# Nanobody substitutions against a bacterial NIPSNAP protein

The target is a bacterial NIPSNAP domain-containing protein.

Target sequence: MIIERLTFHVKYGQGDALLGVIREFSKKFASELTGSNNGFRVCTDQTGPMFTVTWDTEFPNLKTWADFEEKSQSVFAREDWQAWFAKMQPLVERGERQLLSVVDM

Starting nanobody (numbered sequentially along the chain): QVQLQESGGGLVQAGGSLRLSCAASGSIFSNTITGWYRQAPGKQRELVAVIVSKRTYYADSVKGRFTISRDNAKNTVYLQMDSLRPEDTAVYYCNAHDDDDVFKRYWGQGTQVTVSS

Predicted starting complex, target first:
């Protein structure tokens, strides 16, 4: 199990706006990119640094993640995705990416 | 502000070898997702290999023949291509993810690999 974790450091006061933009992504692109079997989870920080949004996507293995990356190249070139990204980009100061392996305990 | 420069392409006979290099301007590659893609005439660009930290993944068509590696001191990613086939003829592009903008990707201009029979 692989988790791709995106952590967004959101501009002050823009947390709700970013969540709205991510919900729009979920309606427009998520099924096309992830299919029915990829899980994702969006969280906000309750006690740590304010205005932090975590977006996790689950993949069964690294091959499935690489297939997702390959498929996403054509989507990211499209005008509808670029229009969505233009709404998202100004809300965020920076993002971080982690690729995590889930350890069986 | 990251620029990627591929080198090492050329003409080679089937069964031969080439090593591609992708040098980056700026401080990139140590933990960045970096990969090689290729585009043959009339086809869509396809993933060839990817390196994430020390883990590697290869397309089935190149497994066992191609090796991706990274030299963090030189800020360079390599693709060693052995046992080349005419089907490997394509423009090869390197790609890197941005450190801060998680959807932003950098692409090189590409290097031509031609494998003659």

Every verdict on binding comes from a predicted interface, so structures and outcomes alike are computed rather than measured.

## Round 1

Problem: Does changing the binder's isoleucine 33 to histidine (CDR1) and valine 52 to tyrosine (CDR2) damage the interface?

Solution: Yes, predicted binding suffers. Neither the variant nor the starting design can be placed reliably on the target, so contacts cannot explain the drop. The starting design remains the parent, the best design so far.

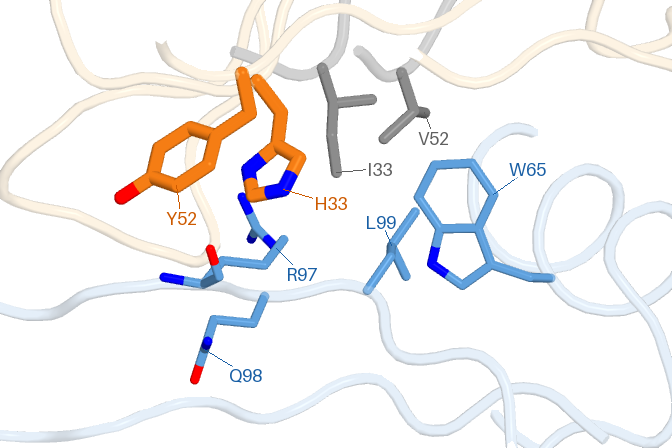
Isoleucine 33 to histidine and valine 52 to tyrosine, with old side chains gray, new ones orange, and target Trp65, Arg97, Gln98 and Leu99 blue. Here and below, any dashes link polar atoms that lie close in one sampled model; a bond that most other predictions lack is treated as absent in the text.

## Round 2

Problem: Do valine 52 to glycine (CDR2), aspartate 100 to asparagine and arginine 105 to asparagine (both CDR3) improve complementarity?

Solution: No, predicted binding is about the same. Binder Asn105 hydrogen-bonds to target Glu69, while Gly52 and Asn100 find no lasting partner. The parent stays.

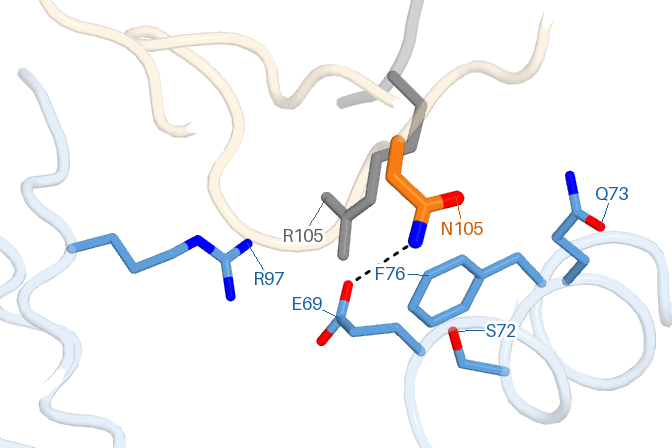
Arginine 105 to asparagine, with target Glu69, Ser72, Gln73, Phe76 and Arg97.

## Round 3

Problem: Is a variant with serine 53 to glycine, tyrosine 57 to histidine (both CDR2) and histidine 97 to leucine (CDR3) an improvement?

Solution: Yes, a predicted improvement. Where the parent had no dependable placement, binder His57 now rests against target Leu62 and Lys63, and binder Leu97 against target Trp65 and Arg97. Gly53 makes no consistent contact. Leucine plausibly suits the tryptophan's nonpolar face, but no substitution can be credited alone. All three carry forward.

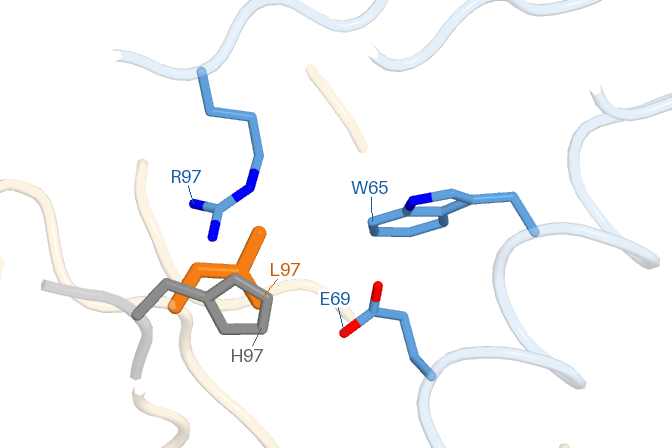
Histidine 97 to leucine, with target Trp65, Glu69 and Arg97.

## Round 4

Problem: Evaluate arginine 55 to lysine (CDR2), aspartate 101 to arginine and arginine 105 to threonine (both CDR3): better, worse or equivalent?

Solution: A worse binder, by prediction. In the parent, Arg55 hydrogen-bonds to target Ser101, and Asp101 grazes target Phe85 and Gln89. Binder Arg105 forms a salt bridge with target Glu69, though it also sits near the like charge of target Arg97. The variant has no reliable placement. Threonine cannot make that bridge, which may contribute.

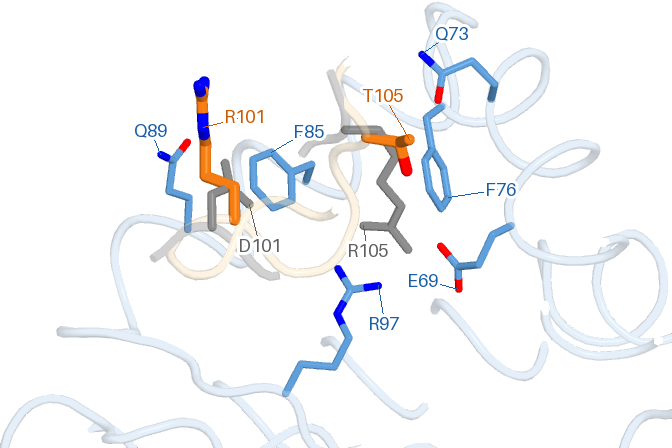
Arginine 105 to threonine and aspartate 101 to arginine, with target Glu69, Phe76, Phe85, Gln89 and Arg97.

## Round 5

Problem: Would you expect valine 52 to tyrosine (CDR2), valine 102 to glutamate and phenylalanine 103 to leucine (both CDR3) to loosen the hold?

Solution: Yes, the predicted hold loosens greatly. The parent's Val52 lies against target Leu62, Trp65 and Leu99. Its Val102 nestles among target Leu6, Phe8, Gly95 and Glu96, and its Phe103 among target Leu6, Phe8, Phe76, Trp81, Phe85 and Met88. The variant cannot be placed confidently. Putting a charge into this greasy pocket while removing a ring is probably costly.

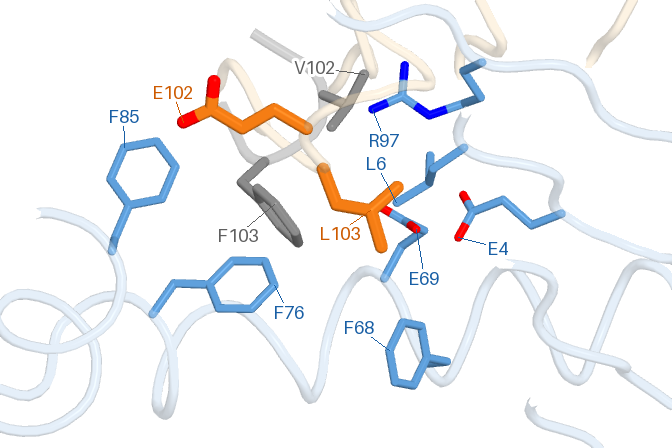
Phenylalanine 103 to leucine and valine 102 to glutamate, laid onto the parent's pose, with target Glu4, Leu6, Phe68, Phe76, Phe85 and Arg97.

## Round 6

Problem: Are arginine 55 to threonine (CDR2) and valine 102 to glutamine (CDR3) together an improvement or a regression?

Solution: A large predicted regression, leaving no trustworthy pose. The substitutions remove the arginine that bonds to target Ser101 and put an amide where valine meets target Leu6 and Phe8. Even an uncharged polar group may fit poorly there, though the two effects are not separated.

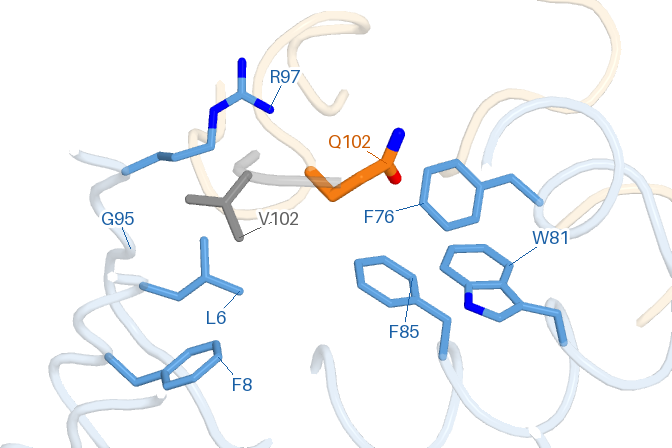
Valine 102 to glutamine, with target Leu6, Phe8, Phe76, Gly95 and Arg97.

## Round 7

Problem: Does arginine 105 to glutamine, in CDR3, damage the interface?

Solution: No, predicted binding holds about level. The salt bridge to target Glu69 goes, but so does the like-charge encounter with target Arg97. Glutamine hydrogen-bonds to target Glu69, including its backbone, and to Ser72 and Gln73, while binder Val102 gains packing against target Arg97. These changes appear to balance, and the parent keeps arginine.

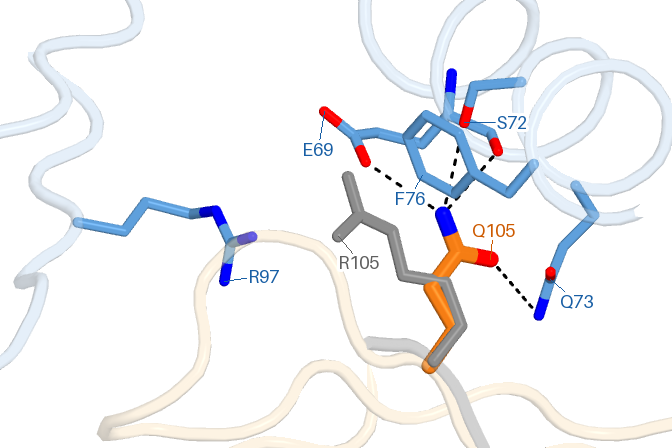
Arginine 105 to glutamine, with target Glu69, Ser72, Gln73, Phe76 and Arg97.

## Round 8

Problem: Do leucine 97 to proline, aspartate 99 to glutamine and valine 102 to glutamine, all in CDR3, improve complementarity?

Solution: No, predicted binding worsens sharply, and the pose becomes uncertain. The parent's Asp99 only brushes target Gly95, but its Leu97 covers target Trp65 and its Val102 sits against target Leu6 and Phe8. Proline could distort the loop, and glutamine again brings polarity to a nonpolar site.

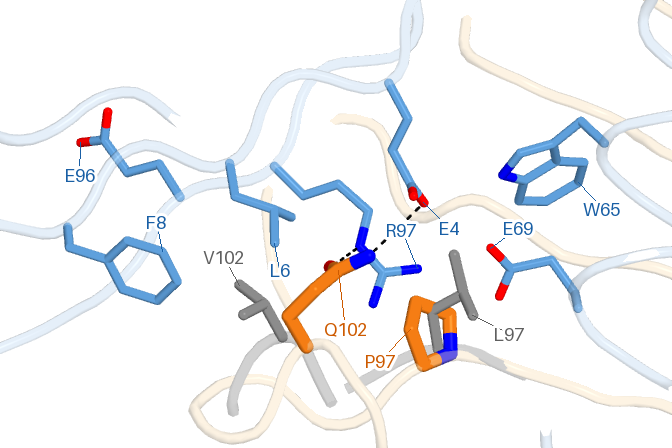
Valine 102 to glutamine and leucine 97 to proline, with target Leu6, Phe8, Trp65, Glu69 and Arg97.

## Round 9

Problem: Is phenylalanine 103 to valine, in CDR3, an improvement over the parent?

Solution: No, it is a large predicted step backward. This substitution alone leaves the binder without a credible pose. Valine is hydrophobic, but probably too small to span target Phe8, Phe76, Trp81, Phe85 and Met88 as the ring does. The leucine variant of round 5 is consistent with that reading.

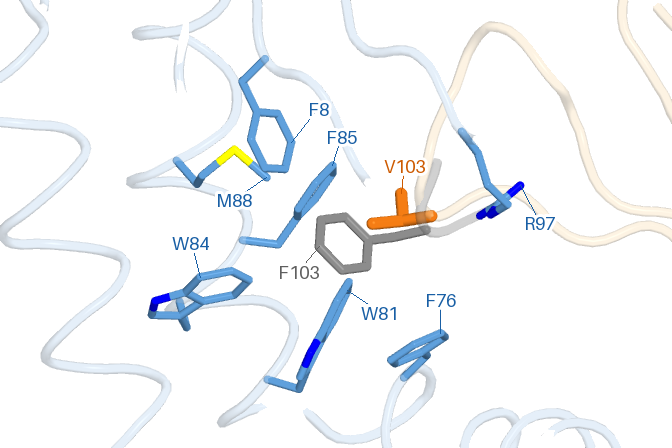
Phenylalanine 103 to valine, with target Phe8, Phe76, Trp81, Trp84, Phe85 and Met88.

## Round 10

Problem: Evaluate threonine 56 to isoleucine (CDR2) with leucine 97 to methionine (CDR3): better, worse or equivalent?

Solution: Worse, as modelled. Binder Ile56 loses threonine's glancing contact with target Leu62. Binder Met97 keeps leucine's contacts with target Trp65 and Arg97 and adds Glu69. The contacts do not explain the decline.

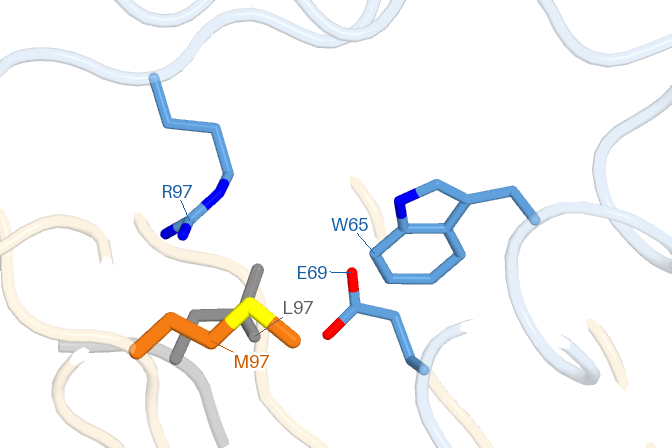
Leucine 97 to methionine, with target Trp65, Glu69 and Arg97.

## Round 11

Problem: Would you expect arginine 55 to aspartate, in CDR2, to loosen the hold?

Solution: No, the predicted hold tightens. Aspartate gives up the hydrogen bond to target Ser101 and only skims that residue and target Leu62. Elsewhere, binder Leu47 gains a backbone hydrogen bond to target Glu70, and binder Val50 settles against target Trp65. The benefit may come from better seating on that helix. Asp55 carries forward.

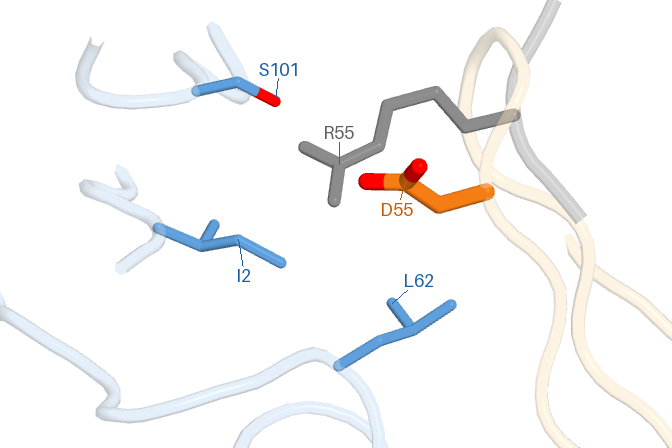
Arginine 55 to aspartate, with target Ile2, Leu62 and Ser101.

## Round 12

Problem: Is asparagine 31 to isoleucine, in CDR1, an improvement or a regression?

Solution: A predicted improvement. Neither residue touches the target consistently, so the effect is presumably indirect. Binder Asp99 gains a salt bridge and a backbone-to-backbone hydrogen bond with target Arg97, while binder Asp100 loses its backbone bond to target Gly95. Ile31 joins the parent.

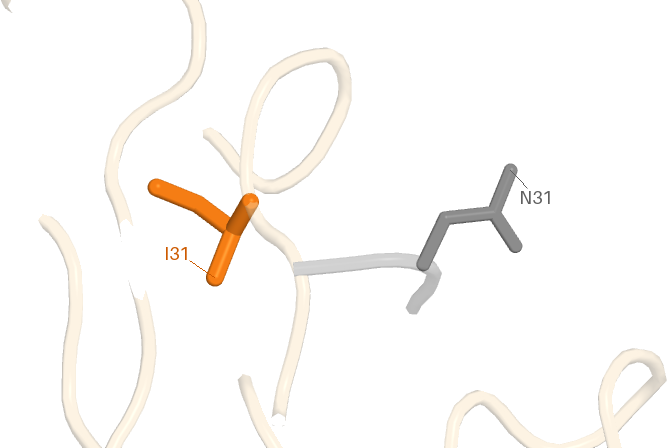
Asparagine 31 to isoleucine, with the old binder laid onto the new pose and no target residue close enough to draw.

## Round 13

Problem: Do threonine 34 to methionine (CDR1) and aspartate 100 to leucine (CDR3) damage the interface?

Solution: No, they likely benefit binding, according to the prediction. Binder Met34 loses threonine's contact with target Trp65, and Leu100, like the aspartate, only skirts target Gly95 and Glu96. Removing a negative charge near Glu96 might help, but the contacts offer no clear explanation. Both carry forward.

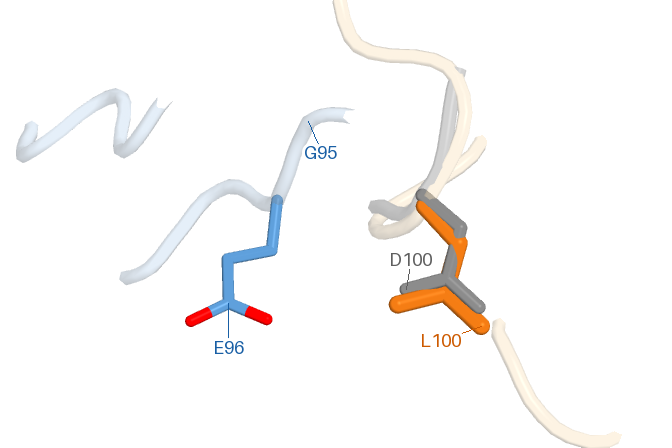
Aspartate 100 to leucine, with target Gly95 and Glu96.

## Round 14

Problem: Does valine 102 to serine, in CDR3, improve complementarity?

Solution: No, predicted binding falls steeply. Valine fits against target Leu6, Phe8, Gly95, Glu96 and Arg97, with a backbone hydrogen bond to Arg97. Serine could in principle keep that bond, yet no reliable pose remains. This isolated change points to a need for nonpolar packing, in agreement with the glutamate and glutamine variants.

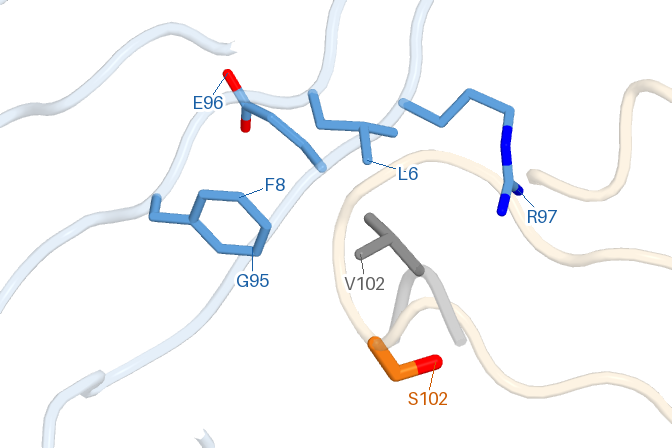
Valine 102 to serine, laid onto the parent's pose, with target Leu6, Phe8, Gly95, Glu96 and Arg97.

## Round 15

Problem: Is leucine 97 to phenylalanine with arginine 105 to glutamine, both in CDR3, an improvement?

Solution: No, it is a major predicted setback. Binder Phe97 retains contact with target Trp65, Glu69 and Arg97, while Gln105 trades the Glu69 bridge and Phe76 contact for a hydrogen bond to target Gln73. Binder Asp99 loses its salt bridge, and Phe103 slips off target Phe76 and Trp81. New contacts, from binder Val102 to the backbone of target Gly95 and from Phe103 to target Val92, apparently cannot compensate. The ring may displace the loop, but glutamine's harmlessness in round 7 applies to an earlier parent.

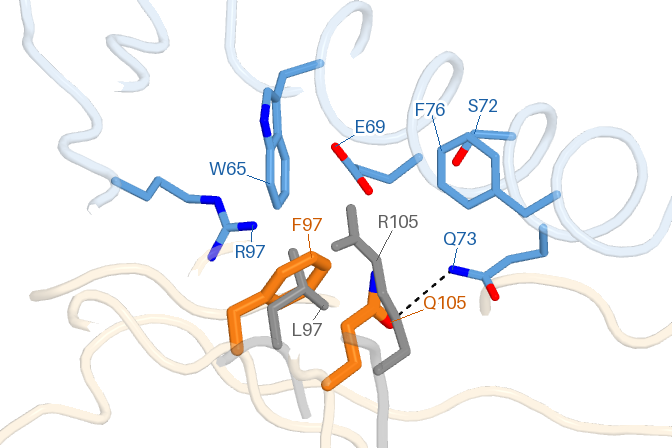
Leucine 97 to phenylalanine and arginine 105 to glutamine, with target Trp65, Glu69, Gln73, Phe76 and Arg97.

## Round 16

Problem: Evaluate leucine 97 to threonine with aspartate 99 to tyrosine, both in CDR3: better, worse or equivalent?

Solution: A far worse binder by prediction, with no dependable pose. Threonine offers less nonpolar surface to target Trp65, and tyrosine cannot form aspartate's salt bridge with target Arg97. Either loss could matter.

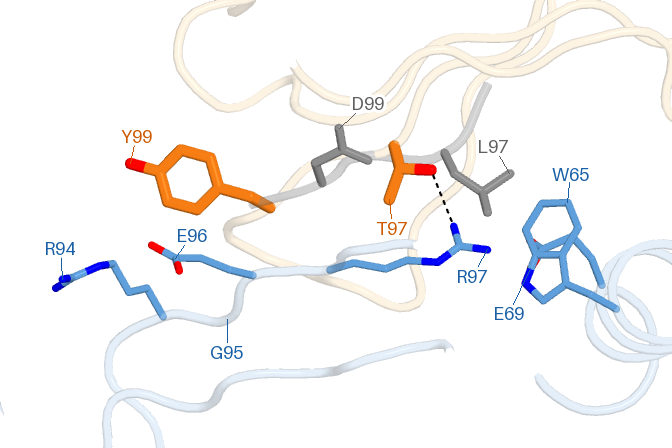
Aspartate 99 to tyrosine and leucine 97 to threonine, with target Trp65, Glu69, Glu96 and Arg97.

## Round 17

Problem: Would you expect valine 52 to isoleucine (CDR2), aspartate 99 to leucine and leucine 100 to isoleucine (both CDR3) to loosen the hold?

Solution: Yes, the predicted hold weakens greatly, and the placement becomes unreliable. Binder Val52, against target Leu99, and binder Leu100, at the fringe of target Gly95 and Glu96, change conservatively. Losing the charge that pairs binder Asp99 with target Arg97 is the likelier cause, though it is not tested alone.

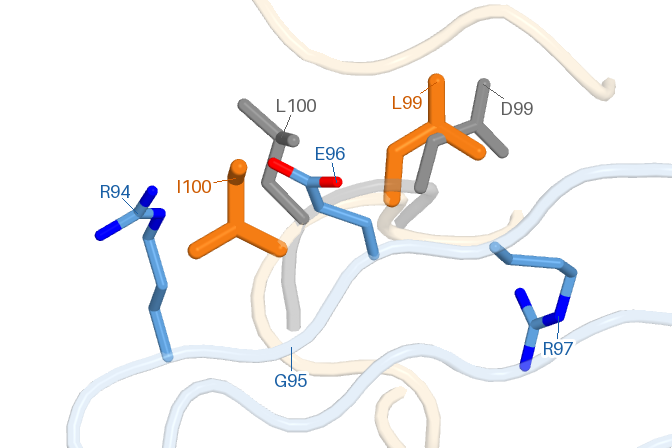
Aspartate 99 to leucine and leucine 100 to isoleucine, with target Arg94, Gly95, Glu96 and Arg97.

## Round 18

Problem: Are isoleucine 33 to glutamate (CDR1), leucine 100 to tyrosine and arginine 105 to asparagine (both CDR3) an improvement or a regression?

Solution: A large predicted regression, with no convincing pose. Glutamate puts a charge where binder Ile33 leans on target Trp65, tyrosine adds bulk near target Gly95 and Glu96, and asparagine cannot form a salt bridge to target Glu69. Their contributions cannot be separated.

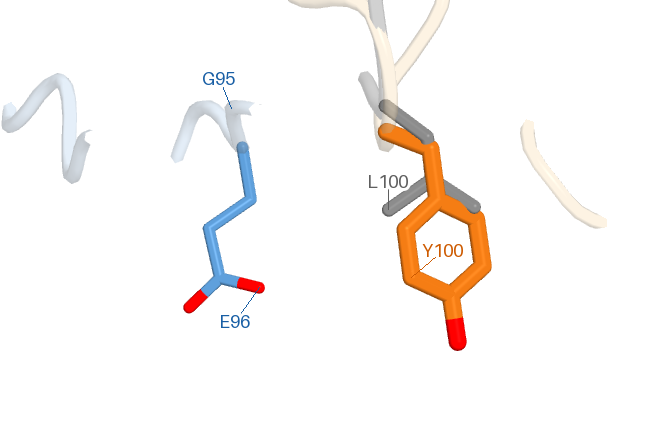
Leucine 100 to tyrosine, laid onto the parent's pose, with target Gly95 and Glu96.

## Round 19

Problem: Does arginine 105 to threonine, in CDR3, damage the interface?

Solution: Yes, predicted binding suffers heavily. Threonine hydrogen-bonds to target Gln73 but loses the Glu69 bridge and Phe76 contact. Binder Tyr37 also leaves target Gln73, and binder Asp99 loses its bridge to target Arg97. Since glutamine matches arginine in round 7, threonine's short reach may matter as well as its lack of charge. The parent stays.

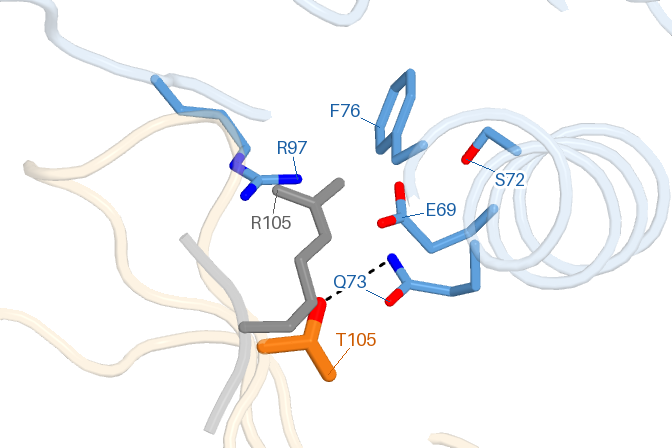
Arginine 105 to threonine, with target Glu69, Ser72, Gln73, Phe76 and Arg97.

## What this target wants from a binder

The best design comes from round 13 and carries Ile31, Met34, Gly53, Asp55, His57, Leu97 and Leu100. Its predicted binding is far better than the starting design's, although the modelled interface is only moderately confident.

Final sequence: QVQLQESGGGLVQAGGSLRLSCAASGSIFSITIMGWYRQAPGKQRELVAVIVGKDTHYADSVKGRFTISRDNAKNTVYLQMDSLRPEDTAVYYCNALDDLDVFKRYWGQGTQVTVSS

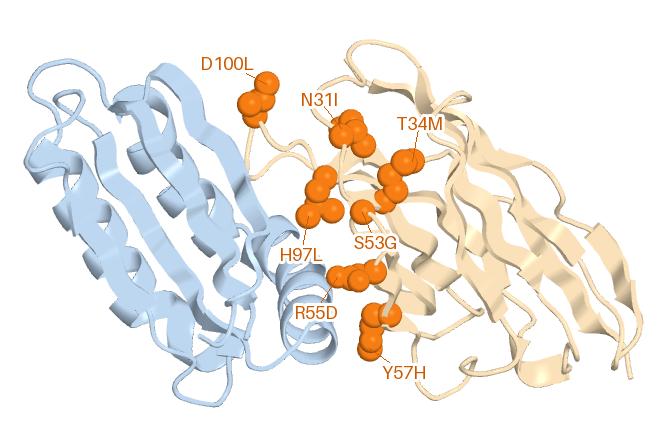
The final complex, with the target pale blue, the binder pale orange, and side chains that differ from the start as orange spheres.

The predictions favor a hydrophobic CDR3 anchor: a compact nonpolar side chain at binder position 102 against target Leu6 and Phe8, and a large aromatic at 103 among target Phe8, Phe76, Trp81, Trp84, Phe85 and Met88. Around it, they favor backbone hydrogen bonds from binder positions 98, 99 and 102 to target Arg97, an acid at 99 to pair with that arginine, and a long polar side chain at 105 reaching target Glu69, with arginine the safest choice.

On the target's helix, the favored design covers Trp65 with the aliphatic side chains of binder Ile33, Val50 and Leu97, and sets His57 against target Leu62, Lys63 and Ala66. Binder framework residues Tyr37, Leu47 and Trp107 extend the contact to target Glu70 and Gln73, while Val52 meets target Leu99. Binder Asp55 and Ile31 each improve predicted binding, apparently indirectly.

The predictions argue most directly against a polar residue at binder position 102, a small one at 103 and threonine at 105. Replacing binder Leu97 or Asp99 also looks unfavorable, though that evidence comes only from combined substitutions.